The starting design was a nanobody of 112 residues, modelled against an OmpA family protein from Hyphomicrobiales.

Target sequence: MRQWLYCLAVLGLFSVPQVGFAQSAKTAGYSRDDVVNFLIEQADLGQSRAVCMGTKSECAAKTKPKGFDMLLTFDLDSARLSEAAQKNLDIISQALIDGRLKAAKFRVEGHTDARGGDKYNMTLSTERADAVVSYLEKKQVPADRLQAIGFGKSVPRTSNPFDPENRRVELKLSTE

Starting nanobody: EVQLVESGGGLVQAGGSLRLSCVASGIINLGSTNAWYRQPPGNERDWVATILRDVGISADSVKGRFTVSRDNAKNTLYLQMNSLEPEDTATYYCWDYENDIWGQGTLVTVSS

In silico complex, binder last:
Amino acid sequence: MRQWLYCLAVLGLFSVPQVGFAQSAKTAGYSRDDVVNFLIEQADLGQSRAVCMGTKSECAAKTKPKGFDMLLTFDLDSARLSEAAQKNLDIISQALIDGRLKAAKFRVEGHTDARGGDKYNMTLSTERADAVVSYLEKKQVPADRLQAIGFGKSVPRTSNPFDPENRRVELKLSTE
Amino acid sequence: EVQLVESGGGLVQAGGSLRLSCVASGIINLGSTNAWYRQPPGNERDWVATILRDVGISADSVKGRFTVSRDNAKNTLYLQMNSLEPEDTATYYCWDYENDIWGQGTLVTVSS
Repeated sequence: MRQWLYCLAVLGLFSVPQVGFAQSAKTAGYSRDDVVNFLIEQADLGQSRAVCMGTKSECAAKTKPKGFDMLLTFDLDSARLSEAAQKNLDIISQALIDGRLKAAKFRVEGHTDARGGDKYNMTLSTERADAVVSYLEKKQVPADRLQAIGFGKSVPRTSNPFDPENRRVELKLSTE
Repeated sequence: EVQLVESGGGLVQAGGSLRLSCVASGIINLGSTNAWYRQPPGNERDWVATILRDVGISADSVKGRFTVSRDNAKNTLYLQMNSLEPEDTATYYCWDYENDIWGQGTLVTVSS
């Protein structure tokens, strides 16, 4: 009878190493519809009038365009697209030829964090954006709808310029 | 209607200081991300400094000498330029990333 209480106490001492190590699921990717819906929403915000009946801060937030983070991976110091990046770009290419976006043009914007020199980061971000545009063109997105732009470290996304989240390639509607 | 207007440029001796201002006018306020760029005579436009909300970052060539800041109440972006060098001679432009609008520029000439 008392064995069960002893066994429960022993089992309690050995339990729980797994709870603190919940397996990280890989960050879920995105679907074609996720990309299309994001870009349509950006187009709607750009077409909502700049006229706003709120505070200066509220109105500024309403008029901000946002880029779609493509969640691309690159080899260290390289503009070569990984297999995972190519899978994401296959989805992007399908989204960009959707009929709801047929008249739209897009910018592919490369960004780095603040580590390293300005010229190095500008070159690397531009080459990465170029690689993305070249891949999308091979996937039949018309070249006249795409523009590659590197920003180096000049446009951070977070208040910490050294944050790894600043290393990204974003897709935006062209304002032209 | 909506525009960015730079001011404060001029002629200054090497080692001197200038403060540039950029005022946003019209119905659009400055976004959270603003930058200064410069175009030296006969050259391409180069990045100088960016402010994201209240955190500034500067290009390597001006780090420690130039400081970007913003006064949201006045809808004004600033560039404090210290220890000016002849190589800083350029037309300086302000930029609002979120609204994708540029000013017309203000000329800074640094004489030796």

Structures and outcomes alike were computed: each effect on binding was a prediction from scoring a modelled interface. Numbering runs sequentially along each chain, without an antibody scheme. Changed residues are always the binder's, and their contact partners the target's.

The nanobody's CDR2 lay along the target loop from Lys153 to Pro161. Beside it, framework Trp47 rested on the target's Asp118, Lys153 and Ser154, and Asp60 formed a salt bridge with Lys153. In CDR3, Trp95 covered the target's Phe151 and Val155, while Tyr97 and Asp100 reached polar side chains on its strands. CDR1 made little contact. This design was the first reference, and each variant was built on and compared with the best so far.

## Variant 1: positions 28, 32, 53, 97

Ile28 went to Phe, Ser32 to Thr, Arg53 to Asn and Tyr97 to His. Ile28 had leaned on Thr63, Ser32 had no steady partner, Arg53 hydrogen-bonded to Ser159, and Tyr97 bonded to Glu109 and Lys172 while lying against Val155. The variant scored below the reference. The pose shifted, and of the new residues only His97 held a contact, with Val155. Shorter side chains at 53 and 97 probably could not reach their polar partners.

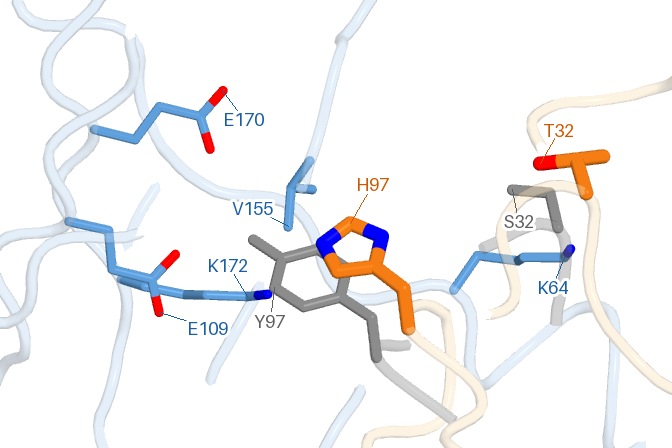
Tyr97 to His and Ser32 to Thr near Lys64, Glu109, Val155 and Lys172, with old side chains gray, new ones orange and target residues blue. Here and below, any dashes link polar atoms that lie close in one sampled model; the text goes by what most predictions agree on, which may be fewer bonds.

## Variant 2: positions 28, 52, 57, 100

The changes were Ile28 to Val, Leu52 to Ile, Ile57 to Phe and Asp100 to Ser. Ile28 had touched Thr63, Leu52 the stretch from Pro156 to Thr158, and Ile57 Pro161; Asp100 was salt-bridged to Arg107. Together they were predicted to diminish binding. Ile52 kept its partners and Phe57 added Pro156, but Val28 only grazed Ala60 and Ser100 hydrogen-bonded to Arg107. Lost bonds from binder Asp60 and Asn99 may have contributed.

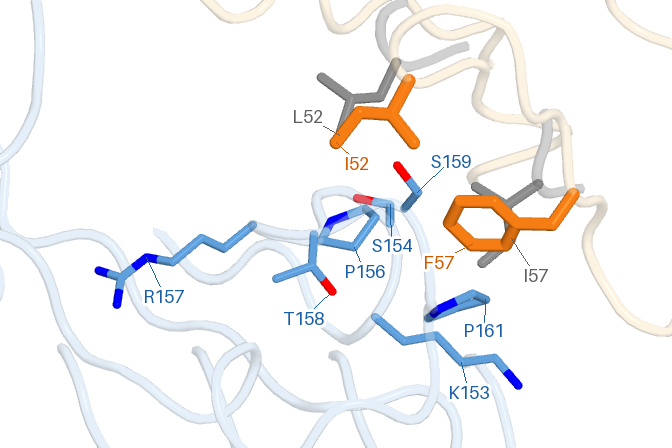
Leu52 to Ile and Ile57 to Phe beside target Pro156, Arg157, Thr158 and Pro161.

## Variant 3: positions 29, 32, 34, 98

Asn29 became Ser, Ser32 Glu, Asn34 Val and Glu98 Asp. Asn29 had brushed Lys56, Glu98 had brushed Thr63 to Pro65, and the others had no regular contact. The set was predicted to be very harmful. No reliable pose emerged, and such light contacts did not explain why.

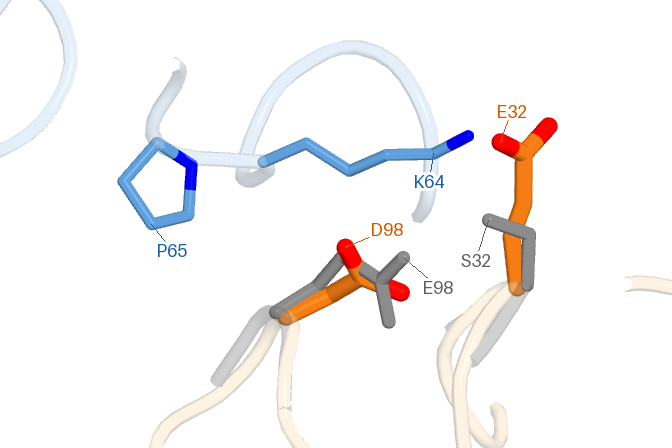
Glu98 to Asp and Ser32 to Glu, overlaid on the earlier pose near target Lys64 and Pro65.

## Variant 4: positions 29, 55, 57, 100

Asn29 to Ser, beside Lys56, came with Val55 to Ile, Ile57 to Ser and Asp100 to Asn. Val55 had covered Ser159 and Pro161, Ile57 shared that proline, and Asp100 paired with Arg107. This scored below the reference. Ser29 grazed Ala60 and Asn100 hydrogen-bonded to Arg107, while neither Ile55 nor Ser57 held Pro161. Uncovering its nonpolar ring was a likely cost.

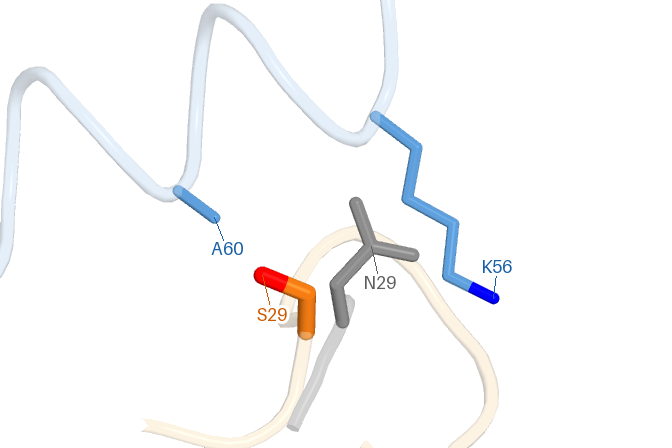
Asn29 to Ser near target Lys56 and Ala60.

## Variant 5: positions 50, 98

Thr50, which lay against Ser154 and hydrogen-bonded to its backbone, went to Ala. Glu98, lightly touching Thr63 to Pro65, went to Met. Predicted binding diminished sharply, and the complex could not be placed with confidence. Alanine lacks the hydroxyl for that bond, a plausible cause, although Met98 may have shared the blame.

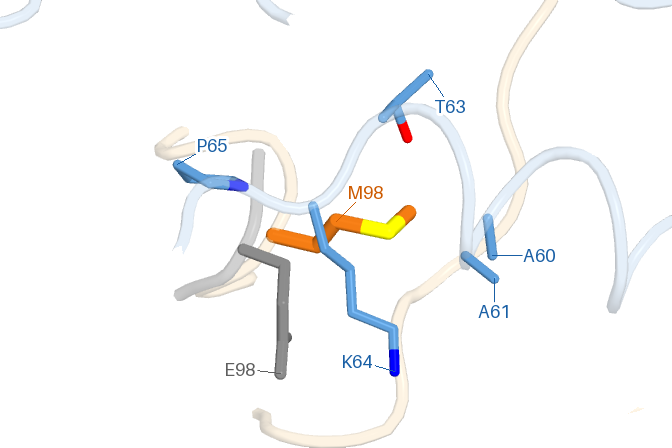
Glu98 to Met, overlaid on the earlier pose near target Thr63, Lys64 and Pro65.

## Variant 6: positions 29, 52, 55, 97

Asn29 to Thr and Leu52 to Phe joined Val55 to Gln and Tyr97 to Phe. The originals had met, respectively, Lys56 (faintly), Pro156 to Thr158, Ser159 and Pro161, and Glu109, Val155 and Lys172. The variant scored far below the reference, without a dependable pose. Phenylalanine lacks the hydroxyl Tyr97 offered to its charged partners, and CDR2 may also have fitted less well.

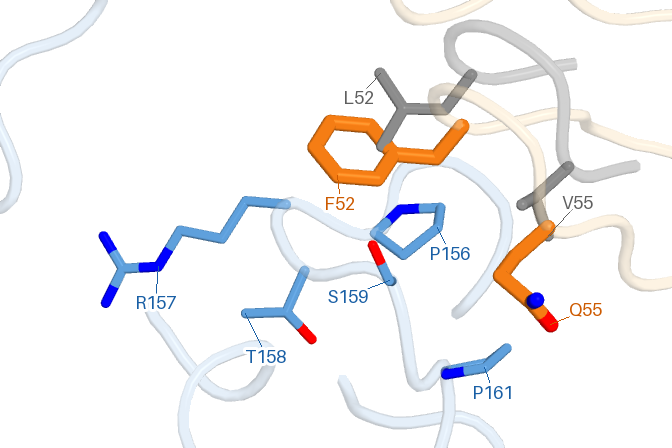
Leu52 to Phe and Val55 to Gln along target Pro156 to Pro161.

## Variant 7: positions 97, 98

Tyr97 to Trp replaced the partner of Glu109, Val155 and Lys172, and Glu98 to Thr altered a slight contact around Lys64. The pair was predicted to be strongly harmful. The placement was uncertain, but a bulkier indole probably could not reproduce tyrosine's hydrogen bonds.

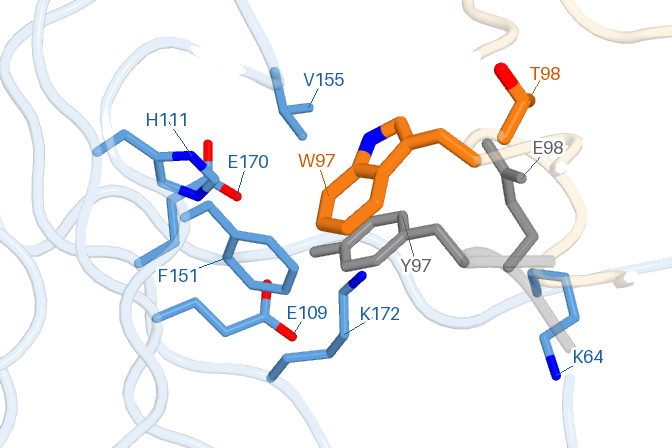
Tyr97 to Trp and Glu98 to Thr near target Lys64, Glu109, Val155 and Lys172.

## Variant 8: positions 29, 59

Asn29 and Ala59, which had just reached Lys56 and Asp118 respectively, both became Lys. The result scored far below the reference and gave no trustworthy pose. Lys29 might have been repelled by Lys56, and Lys59 might have been too long for its site despite the nearby acid.

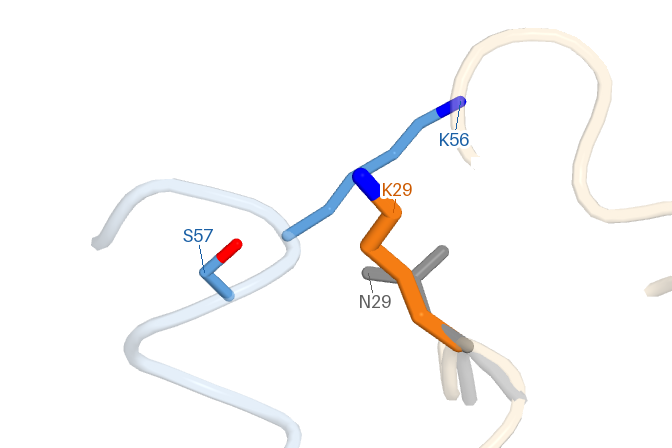
Asn29 to Lys, overlaid on the earlier pose near target Lys56 and Ser57.

## Variant 9: positions 27, 28, 30, 97

Ile27 went to Arg, Ile28 to Leu, Leu30 to Lys and Tyr97 to Thr. Of the first three, only Ile28 had a steady partner, Thr63; Tyr97 engaged Glu109, Val155 and Lys172. A large drop in binding was predicted, with the pose unresolved. Threonine was presumably too short to replace tyrosine, and new positive charges may have suited the target's lysine-rich region poorly.

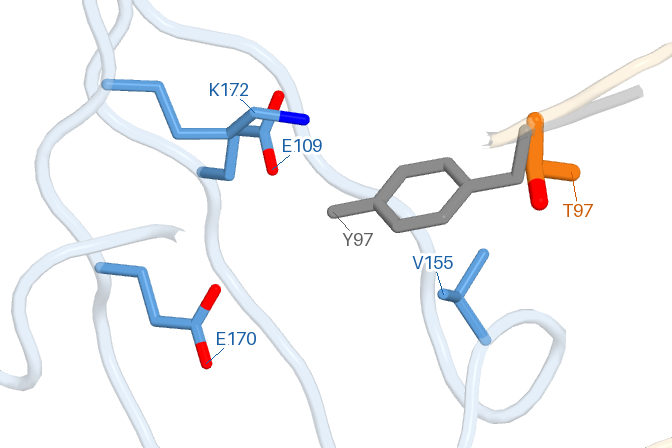
Tyr97 to Thr, overlaid on the earlier pose near target Glu109, Val155 and Lys172.

## Variant 10: positions 57, 100

Ile57, resting on Pro161, became Leu, and Asp100, salt-bridged to Arg107, became Gln. These changes were predicted to boost binding, and the variant became the reference. Leu57 kept Pro161 and also reached Lys153, while Gln100 hydrogen-bonded to Arg107. Branching farther from the backbone may have let leucine fill the space better, outweighing the lost salt bridge and Asn99's lost bond to Thr63.

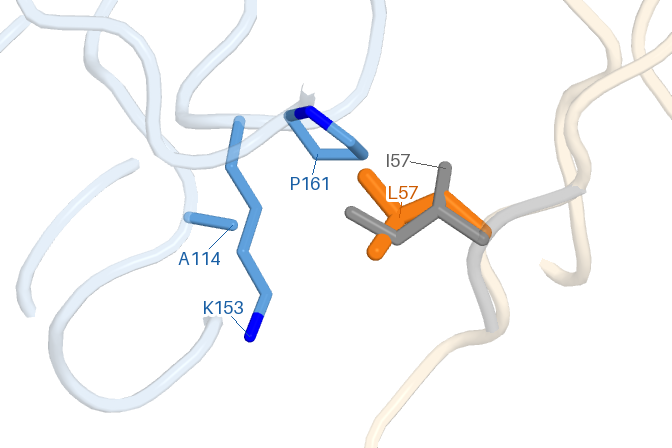
Ile57 to Leu among target Ala114, Lys153 and Pro161.

## Variant 11: positions 28, 33, 57, 99

Ile28 to Ser, Thr33 to Leu, Leu57 to Lys and Asn99 to Arg came together. Ile28 had grazed Ala50 and Thr33 Val155, Leu57 lay against Lys153 and Pro161, and Asn99 was free. The variant scored far below the reference. No convincing pose was found, perhaps because Lys57 brought a like charge beside Lys153.

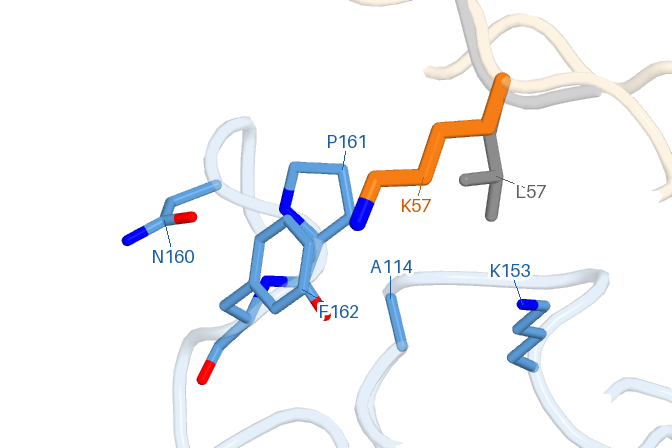
Leu57 to Lys, overlaid on the earlier pose near target Ala114, Lys153 and Pro161.

## Variant 12: positions 32, 52

Ser32, without a steady partner, went to Asp, and Leu52, lying along Pro156 to Thr158, went to Lys. The pair was predicted to be helpful and was carried forward. Lys52 kept that packing and added hydrogen bonds to the backbone of Pro156 and Arg157, probably because lysine combines a nonpolar stem with an amine suited to carbonyls. Asp32 just reached the oppositely charged Lys64. Binder Arg53 and Tyr97 also recovered bonds to Ser159 and Lys172.

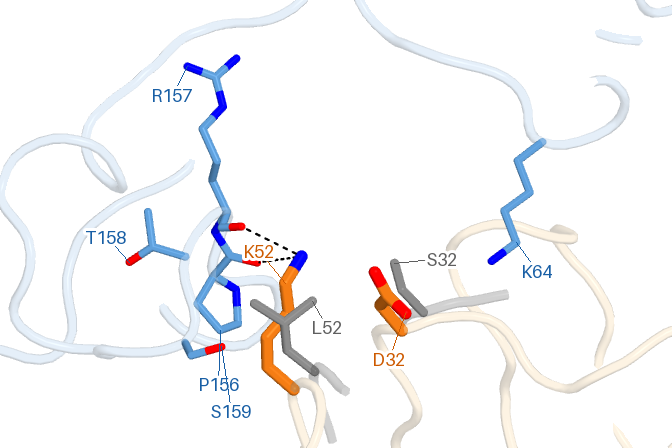
Leu52 to Lys and Ser32 to Asp with target Lys64, Pro156, Arg157 and Thr158.

## Variant 13: positions 31, 52, 53, 55

Gly31 became Ser, Lys52 Trp, Arg53 Asp and Val55 Ile. Gly31 had skimmed Lys64, Lys52 bonded to Pro156 and Arg157, Arg53 bonded to Ser159, and Val55 covered Ser159 and Pro161. Binding was predicted to diminish. Trp52 lay against both prolines and bonded to the Thr158 backbone, but Ser31 and Asp53 held nothing and Ile55 kept only Ser159. The new ring apparently did not repay the lost bonds.

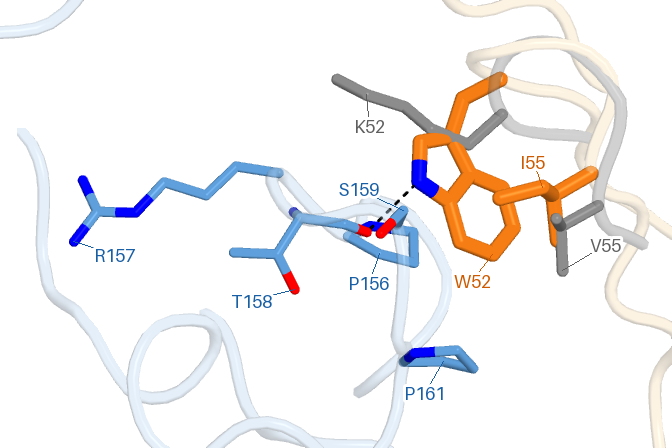
Lys52 to Trp and Val55 to Ile along target Pro156 to Pro161.

## Variant 14: positions 31, 52, 53, 98

Gly31 to Thr and Glu98 to Asp altered faint contacts with Lys64 and Pro65, while Lys52 to Thr and Arg53 to Gly replaced the residues bonded to Pro156, Arg157 and Ser159. This variant scored below the reference. Asp98 settled against Lys64 and Pro65, but Thr52 only grazed Pro156, and Thr31 and Gly53 had no lasting contacts. The shortened CDR2 side chains were the likeliest cause.

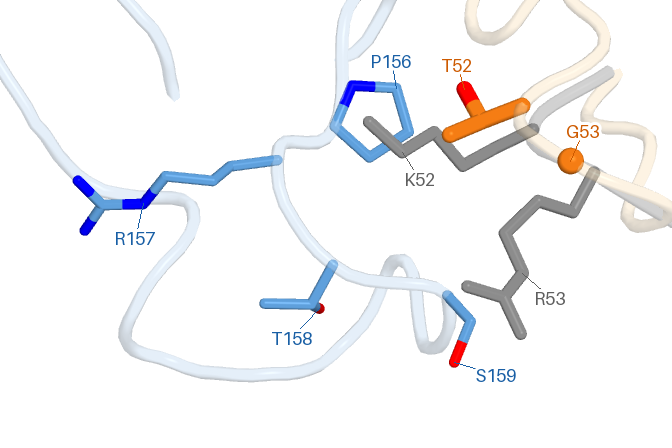
Lys52 to Thr and Arg53 to Gly beside target Pro156 to Ser159.

## Variant 15: positions 32, 33, 50, 97

Asp32 went to Asn, Thr33 to Ala, Thr50 to Leu and Tyr97 to Val. Asp32 had brushed Lys64, and Thr33 Val155 and Pro156; Thr50 bonded to Ser154, and Tyr97 to Glu109 and Lys172. The combination was predicted to be very harmful, leaving the pose undetermined. Removing both hydrogen-bonding hydroxyls, at 50 and 97, could account for that.

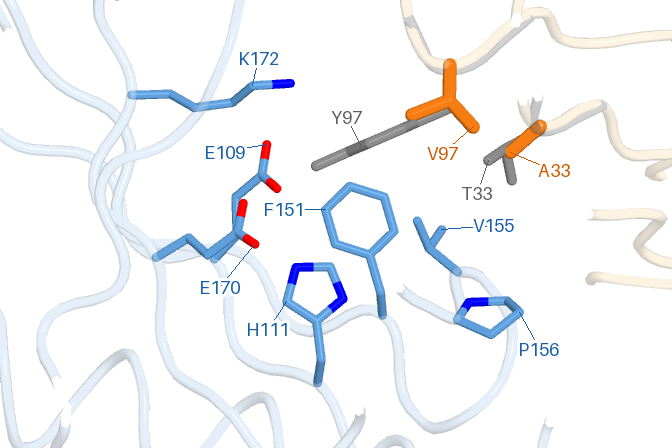
Tyr97 to Val and Thr33 to Ala, overlaid on the earlier pose near target Glu109, Val155, Pro156 and Lys172.

## Variant 16: positions 52, 59

Lys52, engaged with Pro156 to Thr158, became Arg, and Ala59, at the edge of Asp118, became Leu. The variant scored far below the reference. Arg52 held only Arg157, so equal charge did not give an equal fit. Leu59 pressed against Asp118, possibly crowding it, as binder Trp47 and Asp60 both lost contacts there. Arg53 also lost its bond to Ser159.

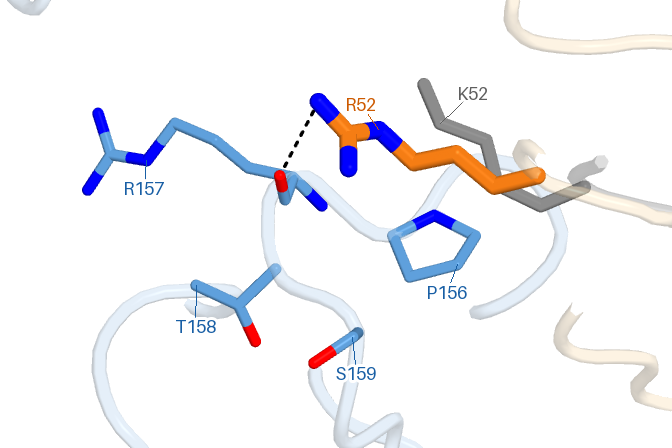
Lys52 to Arg beside target Pro156 to Ser159.

## Variant 17: positions 59, 100

Ala59 to Val enlarged the residue skirting Asp118, and Gln100 to Glu replaced the one bonded to Arg107. The pair was predicted to be harmless, scoring about level, and the reference stayed. Glu100 formed salt bridges with Arg107 and Lys172 and bonded to Thr175. Val59 met Asp118, but Trp47 and Asp60 again lost contacts there, so gains and losses may have cancelled.

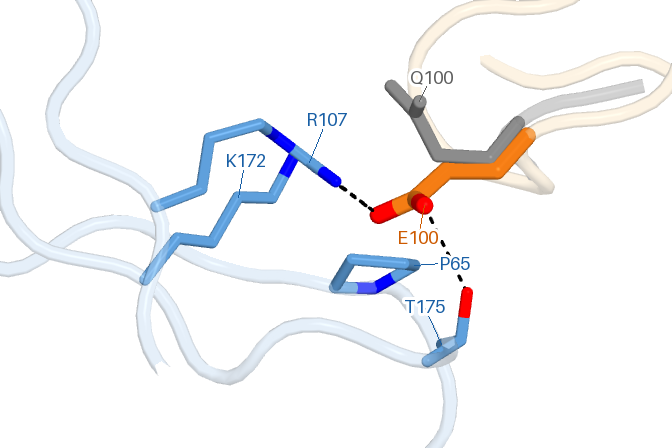
Gln100 to Glu with target Arg107, Lys172 and Thr175.

## Variant 18: positions 30, 31, 58, 98

The changes were Leu30 to Phe, Gly31 to Thr, Ser58 to Tyr and Glu98 to Asp. Leu30 and Ser58 had no steady partners, while Gly31 skimmed Lys64 and Glu98 Pro65. This variant scored above the reference and replaced it. Asp98 nestled against Lys64 and Pro65, Tyr58 grazed Lys153, and binder Asp46 gained a salt bridge with Lys119. Phe30 and Thr31 held no contacts. The shorter acid may have fitted better, though Asp98 had also appeared in lower-scoring variants 3 and 14.

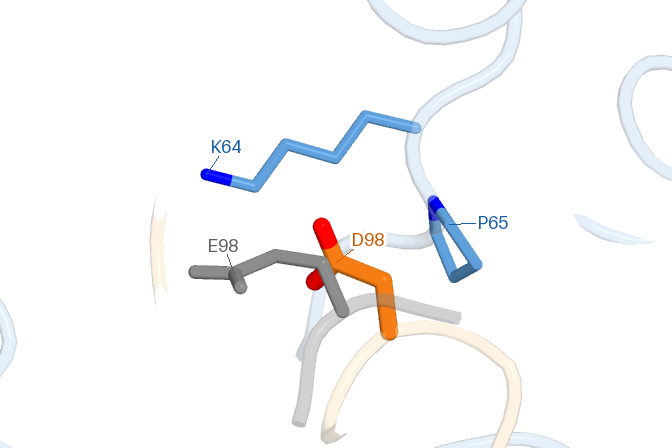
Glu98 to Asp against target Lys64 and Pro65.

## The final design and what the target wanted

Variant 18 was the best overall, scoring far above the start with a confidently modelled interface. It carried Phe30, Thr31, Asp32, Lys52, Leu57, Tyr58, Asp98 and Gln100.

Final nanobody: EVQLVESGGGLVQAGGSLRLSCVASGIINFTDTNAWYRQPPGNERDWVATIKRDVGLYADSVKGRFTVSRDNAKNTLYLQMNSLEPEDTATYYCWDYDNQIWGQGTLVTVSS

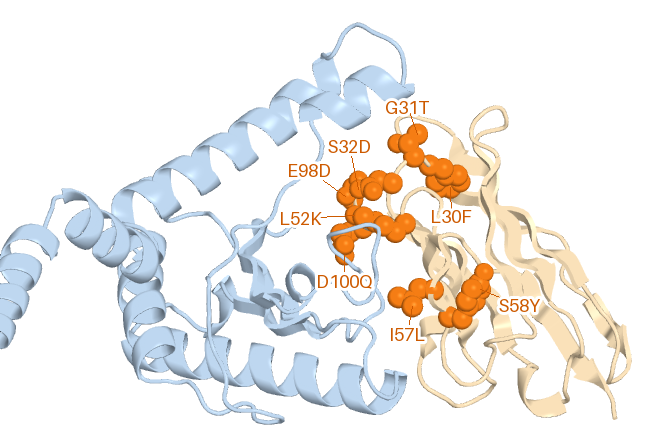
The whole final complex, with the target pale blue, the binder pale orange and side chains that differ from the start as orange spheres.

No change was tested alone, so preferences at single positions remained inferences. Along the target's Lys153 to Pro161 loop, the predictions favored a small hydroxyl at binder position 50, lysine at 52 for the backbone carbonyls, arginine at 53 for Ser159, and aliphatic Val55 and Leu57 over Pro161. They favored tyrosine at 97, with its ring on Phe151 and Val155 and its hydroxyl at Glu109 and Lys172. Trp47, Asp60 and Trp95 also carried the interface but were never varied.

At the edges, the predictions favored acids at binder positions 32 and 98 near the target's Lys64, and glutamine or perhaps glutamate at 100 facing Arg107. They weighed against replacing Asn29, Thr50 or Tyr97, placing lysine at 57 beside the target's Lys153, and putting anything as large as leucine or lysine at 59.